The chemical problem at this site was one of mixed charge. The target, an IS3 family transposase from Mycoplasmopsis felis (possibly a single domain of it), presented a glutamate-bearing helix beside a lysine-rich stretch, with aliphatic and aromatic side chains in between. An antibody Fv had to accommodate both charges while covering those nonpolar patches.

Target sequence: MTSKLPKYSEIILQAFEETKERYGREKLSVYILQKYKKYINSSSLGRYMNILGLKCKVRQKKKEKN

Starting Fv: VH: QVQLVQSGAEVKKPGSSVKVSCKASGGSSDDLVISWVRQAPGQGLEYLGYITFEPGFARYNQKFKGRVTITADKSTSTAYMELSSLRSEDTAVYYCARDADGDSSDDGPAYWGQGTMVTVSS VL: DVVMTQSPLSLPVTLGQPASISCRSSQSLQEYYFGPALYWFQQRPGQSPRRLIYKASNRDSGVPDRFSGSGSGTDFTLKISRVEAEDVGVYYCMQNRYFPETFGQGTKLEIK

Here is the predicted structure of the unmutated complex.
Amino acid sequence: MTSKLPKYSEIILQAFEETKERYGREKLSVYILQKYKKYINSSSLGRYMNILGLKCKVRQKKKEKN
Amino acid sequence: QVQLVQSGAEVKKPGSSVKVSCKASGGSSDDLVISWVRQAPGQGLEYLGYITFEPGFARYNQKFKGRVTITADKSTSTAYMELSSLRSEDTAVYYCARDADGDSSDDGPAYWGQGTMVTVSS
Amino acid sequence: DVVMTQSPLSLPVTLGQPASISCRSSQSLQEYYFGPALYWFQQRPGQSPRRLIYKASNRDSGVPDRFSGSGSGTDFTLKISRVEAEDVGVYYCMQNRYFPETFGQGTKLEIK
């Protein structure tokens, strides 16, 4: 439990869900800037994601359909 | 208190360019985002694009790509919108607007400038 | 672009009576953690737009409580419980879920 949430915590949570938990700090930083017009550099965003307990899913190839 | 003050009205000939300024005061300069919206006489509102003062990122409505340039001067908290290759259809009031301070869920234009009338005629 | 459709486009109202303005989007404006990405503006004659409602239902500071917003998904409504003379103007909905932001055509409210 933290005594204080990071700046823009709600936007970070929203953006992480919108990108299906697949964007890491660098892609997510660009996404937040473009969609929400808020700048969080990737270093800060990485720290904020750790505080919020956000873990990026590893991208996996879908099985080919037959 | 947040204020947006725009430059004065302009009369331009077709083919020329116009640059409208928008000076922001009373808010945080670190989170300053200025959007540009226009309104032709008797018509509705049309979004042109925006700029974030930090890191100076601008994004444009594709309808205006190649003709609109949005810039900012962080030291004066002033945004500029330049529209080139003017046509009579560009006659409109041009507004700047900014988001509310401090509300992370609120990213819509909350405060509007007074508008700048740009008239394009031969 | 997301198309925003308002109805009615012209809304004559008797003083003191309620008014209702509909706004429909061509795509869902729902967001995961926030209210819908839908905003309402009032433009009085000769003035700049003034924001009334953000995220579908949140009134801005200084906006009278006779104004309320509601809706979700693609269907949204602005209501005025008792219209006053100062409410004359054009009302616009706007979405910002998808760039570029887009506006409805406007609803002109007049006192009859």

Numbering is sequential along each chain. All structures and outcomes here were computed, so experiments might show something different. Each round edited the parent, the best design up to that point.

## Round 1: Heavy 31 and 33

Heavy Asp31Asn + Val33Leu changed CDR-H1, where Asp31 formed a salt bridge with target Lys7 and hydrogen-bonded and packed against target Tyr8, while Val33 lay against target Lys37. The variant ranked lower and could not be placed reliably. Loss of the charge pair or crowding by leucine could have been responsible.

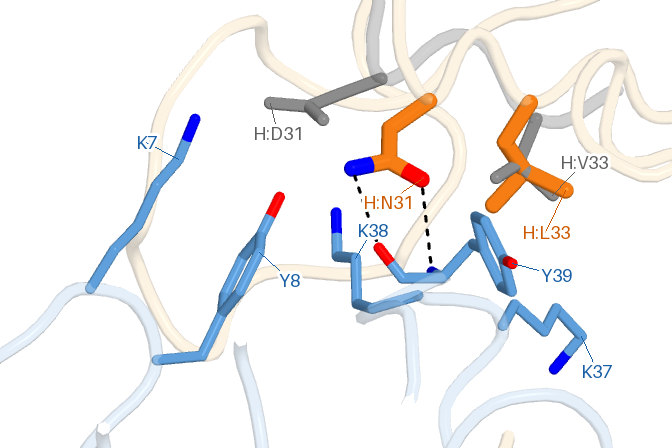
Heavy Asp31Asn + Val33Leu near target Lys7, Tyr8 and Lys37, with old side chains gray, new ones orange and target residues blue. Dashes in these pictures mark polar contacts in a single prediction; the description keeps to bonds found in a majority of the models.

## Round 2: Heavy 35 and 55

In heavy Ser35Trp + Pro55Trp, the serine had no consistent target contact, while the proline rested on target Leu33 and Tyr39. This pair ranked below the parent. Its binding geometry was uncertain, though two indoles may simply have needed more room than was available.

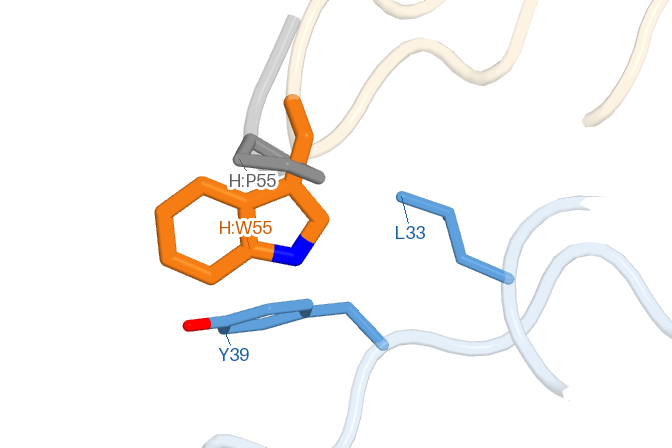
Heavy Pro55Trp beside target Leu33 and Tyr39.

## Round 3: Light 31 and 97

Light Glu31Gln + Arg97Leu removed two charges. Glu31 paired with target Lys35 but sat near target Glu18, and Arg97 lay close to that same lysine. The ranking was essentially unchanged. Gln31 only grazed target Gln14 and Tyr36, Leu97 brushed target Lys35, and light Phe34 lost contact with target Tyr36. Relief of repulsion may have offset the lost interactions.

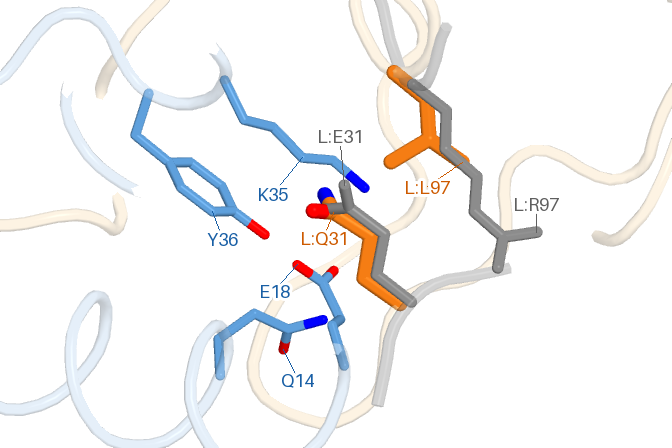
Light Glu31Gln + Arg97Leu with target Gln14, Glu18, Lys35 and Tyr36.

## Round 4: Heavy 55 and light 31

Heavy Pro55Val + light Glu31Asp replaced the proline on target Leu33 and Tyr39 and shortened the acid paired with target Lys35. The result ranked lower, with no dependable model of the complex. Proline may have been holding the shape of CDR-H2, or aspartate may have reached the lysine poorly.

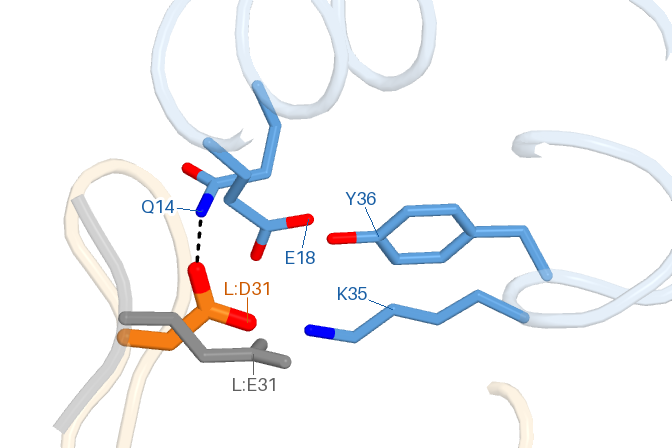
Light Glu31Asp near target Gln14, Glu18, Lys35 and Tyr36.

## Round 5: Heavy 59

Heavy Arg59Ser removed a side chain that hydrogen-bonded to the backbone of target Gln34. It ranked about level with the parent. Serine made no lasting contact and heavy Glu54 left target Tyr39, but heavy Tyr47 gained a hydrogen bond to target Lys37. The arginine therefore seemed dispensable, perhaps because its neighbors could compensate.

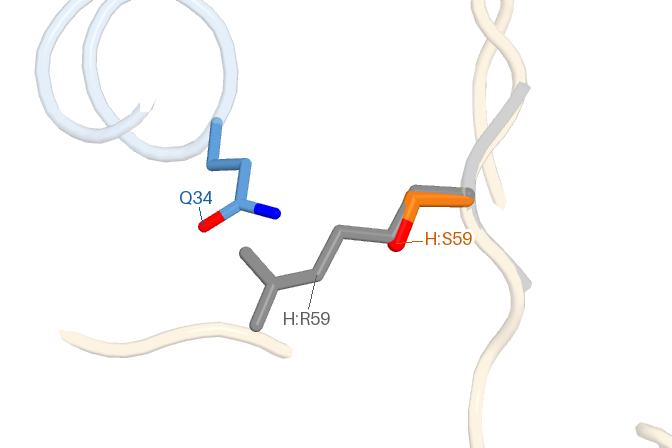
Heavy Arg59Ser beside target Gln34.

## Round 6: Heavy 50 and light 34

Two aromatics changed in heavy Tyr50Thr + light Phe34His. Tyr50 hydrogen-bonded to the target Gln34 backbone and leaned on target Lys37, while Phe34 covered target Glu10, Ile11, Gln14 and Tyr36. The variant ranked lower, and its placement was unresolved. Threonine probably lacked tyrosine's reach, and histidine may have been too polar for its patch.

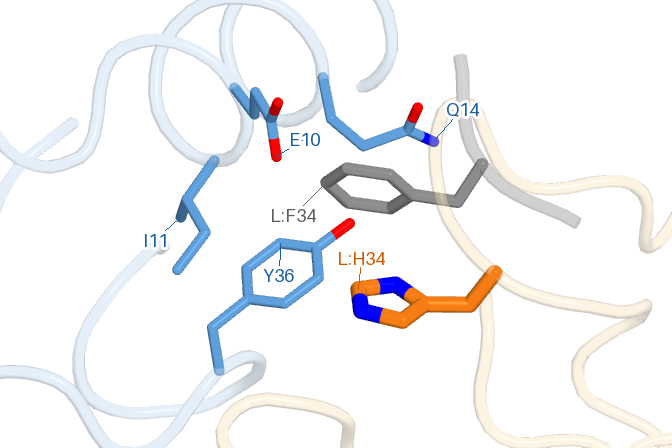
Light Phe34His among target Glu10, Ile11, Gln14 and Tyr36.

## Round 7: Heavy 104 and light 32

Next came heavy Ser104Leu + light Tyr32His. Ser104 skimmed target Glu10 and Ile11, while Tyr32 lay against target Glu17 and made a backbone hydrogen bond with target Gln14. The rank hardly moved. Leu104 met target Tyr8, and His32 kept tyrosine's contacts while adding a hydrogen bond to target Glu17. Light Arg97 gained a backbone hydrogen bond with target Lys35, and heavy Glu54 lost target Tyr39. The contacts did not explain why these gains brought no advantage.

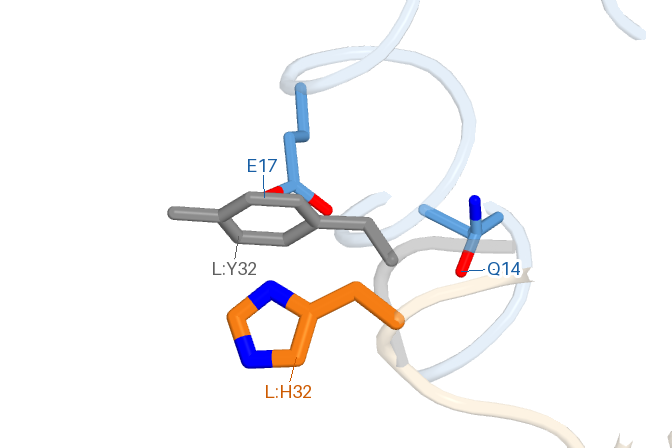
Light Tyr32His with target Gln14 and Glu17.

## Round 8: Light 31

Light Glu31Ile alone replaced the acid lying between target Glu18 and Lys35. It ranked alongside the parent. Isoleucine settled against target Gln14 and light Arg97 gained a backbone hydrogen bond with target Lys35, while light Tyr32 came off target Glu17. The original salt bridge apparently offered little net benefit, perhaps because it came with a nearby like charge.

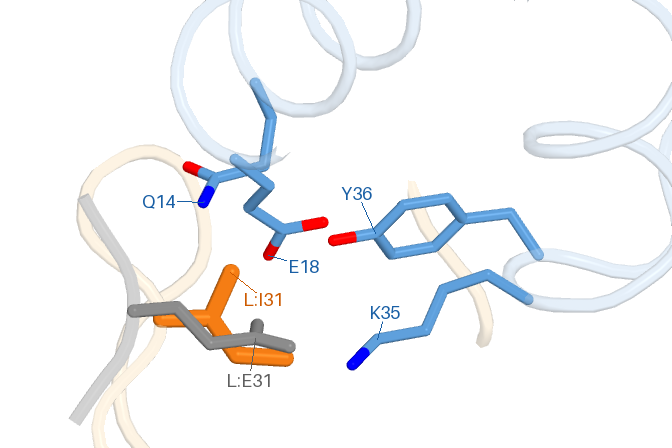
Light Glu31Ile near target Gln14, Glu18, Lys35 and Tyr36.

## Round 9: Light 32 and 97

Light Tyr32Glu + Arg97Gln exchanged the ring on target Glu17 and the arginine near target Lys35. This variant ranked far lower, leaving the starting design still the parent. No trustworthy complex emerged. Since losing Arg97 had been tolerated in round 3, repulsion between the new glutamate and target Glu17 was the likelier cause.

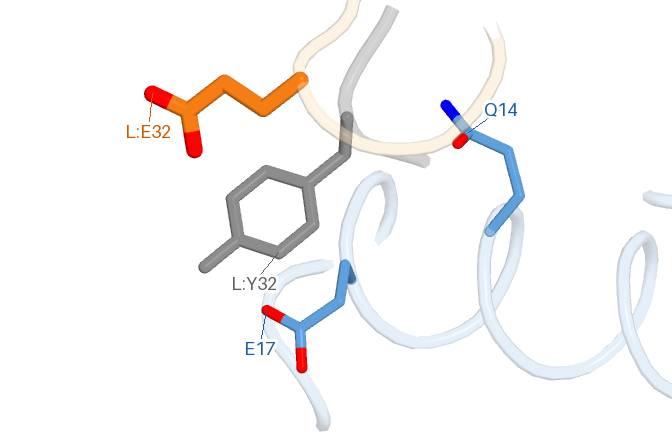
Light Tyr32Glu, overlaid on the parent's pose, with target Gln14 and Glu17.

## Round 10: Heavy 57 and light 32

Heavy Phe57Tyr + light Tyr32Arg altered the ring on target Leu33 and Gln34 and the ring on target Glu17. The pair ranked higher and became the parent. Both positions kept their contacts, Arg32 added a salt bridge to target Glu17, and heavy Gly102 gained a backbone hydrogen bond with target Lys38. Charge complementarity was a plausible reason, consistent with round 9, although neither edit was tested alone.

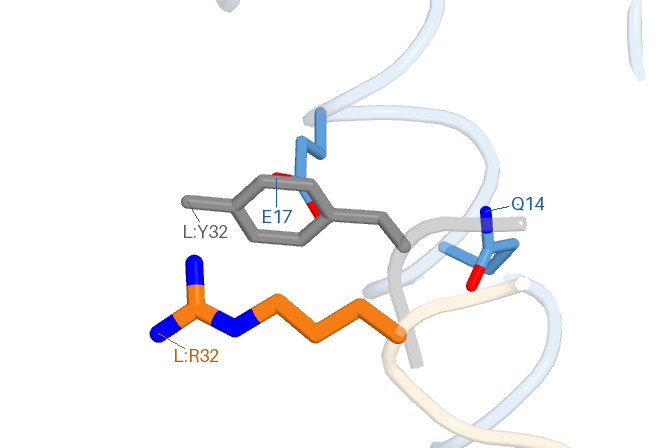
Light Tyr32Arg beside target Gln14 and Glu17.

## Round 11: Light 34

Light Phe34Leu put an aliphatic side chain where the ring had covered target Glu10, Ile11, Gln14 and Tyr36. It ranked higher and was carried forward. Leucine touched the same residues, light Tyr33 gained packing against target Glu10 and Glu17, and the heavy Gly102 hydrogen bond disappeared. A smaller group that was still nonpolar probably let CDR-L1 sit better on the helix.

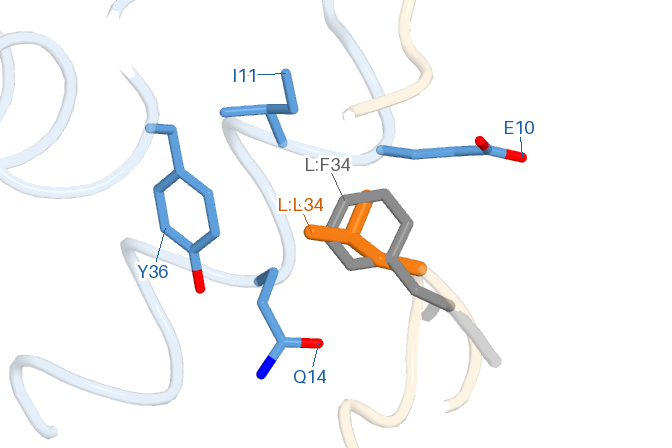
Light Phe34Leu among target Glu10, Ile11, Gln14 and Tyr36.

## Round 12: Heavy 57 and 104

Heavy Tyr57Pro + Ser104Thr changed the tyrosine on target Leu33 and Gln34 and the serine that now rested on target Tyr8. The parent ranked above this variant. Pro57 kept only target Leu33 and heavy Glu54 lost target Tyr39, although Thr104 reached target Lys7 as well as Tyr8. Losing the aromatic surface or distorting the backbone may have outweighed that addition.

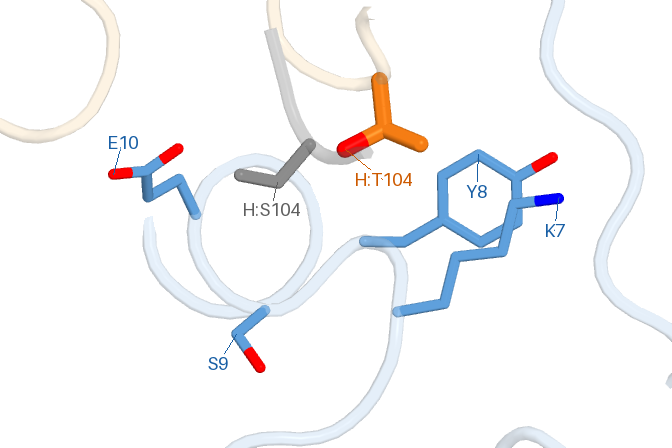
Heavy Ser104Thr with target Lys7, Tyr8, Ser9 and Glu10.

## Round 13: Heavy 50 and 104

Heavy Tyr50Glu + Ser104Thr repeated the edit beside target Tyr8 and replaced the tyrosine spanning target Gln34 and Lys37. It ranked lower. Glu50 packed and formed a salt bridge with target Lys37 but lacked the hydrogen bond to the Gln34 backbone, and heavy Thr52 came off the lysine. Thr104 again touched target Lys7 and Tyr8. The charge pair may not have repaid the cost of desolvating it, though threonine, present in this round and the last, could also have hurt.

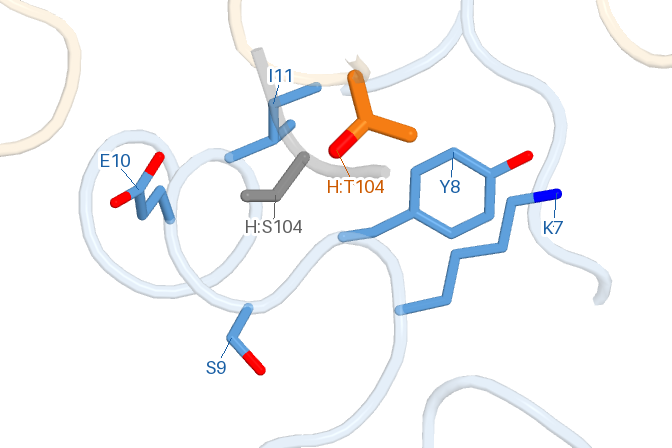
Heavy Ser104Thr alongside target Lys7 through Ile11.

## Round 14: Light 32 and 33

Light Arg32Leu + Tyr33Ile replaced the arginine paired with target Glu17 and the tyrosine lying across target Glu10, Leu13, Gln14 and Glu17. The design ranked far lower. Both backbone hydrogen bonds to target Gln14 survived, as did the other packing at position 33, but neither new side chain engaged target Glu17. Abandoning that glutamate seemed the main cost.

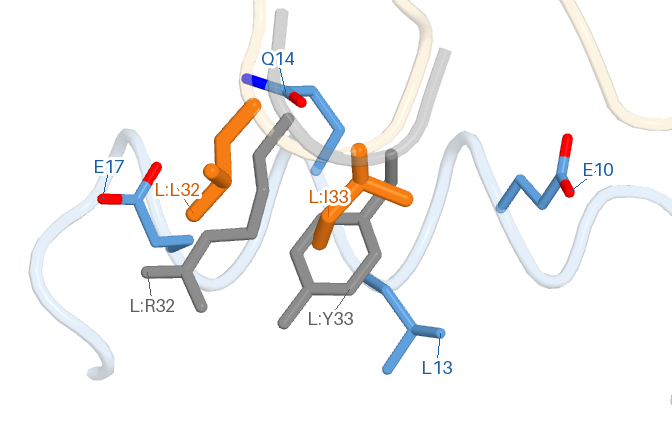
Light Arg32Leu + Tyr33Ile with target Glu10, Leu13, Gln14 and Glu17.

## Round 15: Heavy 107 and light 31

Heavy Asp107Tyr + light Glu31Met replaced two acids. Asp107 had no persistent target contact, and Glu31 now lay against target Gln14, still near target Glu18. The variant ranked higher, and both edits were kept. Tyr107 and Met31 each packed against target Tyr36, with methionine also retaining target Gln14. Better burial of that ring and less repulsion probably helped, though removing the charge at light 31 had not sufficed in rounds 3 and 8, and the two edits were not separated.

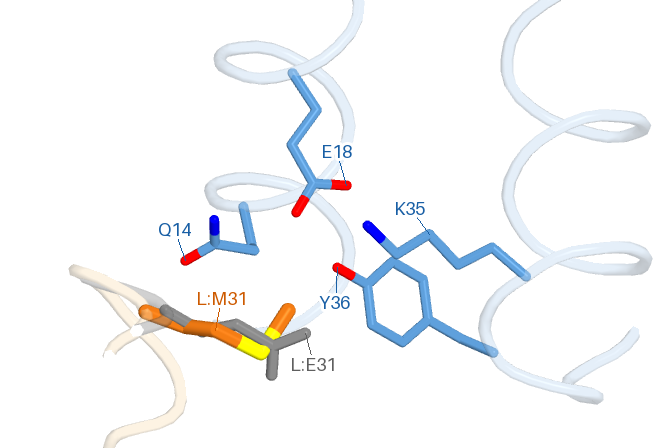
Light Glu31Met near target Gln14, Glu18, Lys35 and Tyr36.

## What the predictions favor

The best design came from round 15. It carried heavy Phe57Tyr + Asp107Tyr and light Glu31Met + Tyr32Arg + Phe34Leu, ranked far higher than the start, and had a confidently predicted interface.

Final Fv: VH: QVQLVQSGAEVKKPGSSVKVSCKASGGSSDDLVISWVRQAPGQGLEYLGYITFEPGYARYNQKFKGRVTITADKSTSTAYMELSSLRSEDTAVYYCARDADGDSSDYGPAYWGQGTMVTVSS VL: DVVMTQSPLSLPVTLGQPASISCRSSQSLQMRYLGPALYWFQQRPGQSPRRLIYKASNRDSGVPDRFSGSGSGTDFTLKISRVEAEDVGVYYCMQNRYFPETFGQGTKLEIK

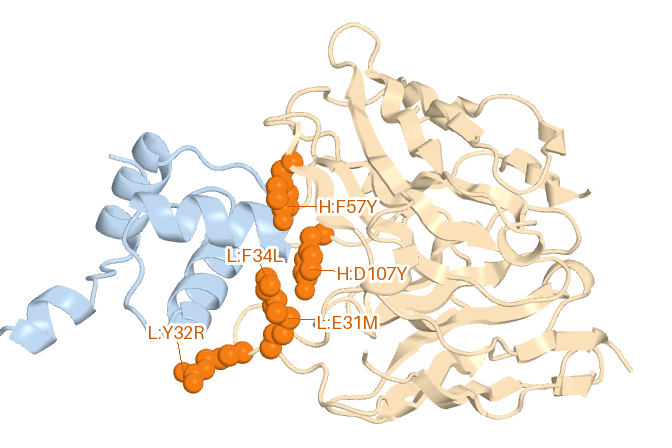
The final complex, with the target pale blue, the binder pale orange and side chains that differ from the start as orange spheres.

On the target's acidic helix, the predictions favored a CDR-L1 with backbone hydrogen bonds to target Gln14, a positive side chain at light 32 facing target Glu17, and a broad aromatic at light 33. Leucine was preferred to phenylalanine at light 34, the only gain traced to a single edit. Around target Tyr36, they favored uncharged packing groups, with methionine at light 31 and tyrosine at heavy 107 together.

On the basic side, the best model retained heavy Asp31 against target Lys7 and light Glu101 against target Lys37, the latter untested. Heavy Tyr50, Pro55 and an aromatic at heavy 57 covered target Leu33, Gln34, Lys37 and Tyr39, whereas heavy Arg59 appeared optional.

The changes to avoid, all inferred from paired edits, were an acid at light 32, aliphatic replacements at light 32 and 33 together, histidine at light 34, and disturbing heavy 31, 33, 35, 50 or 55 or the ring at heavy 57. Predicted binding tended to improve when a new charge pair or nonpolar contact was added with the existing packing intact.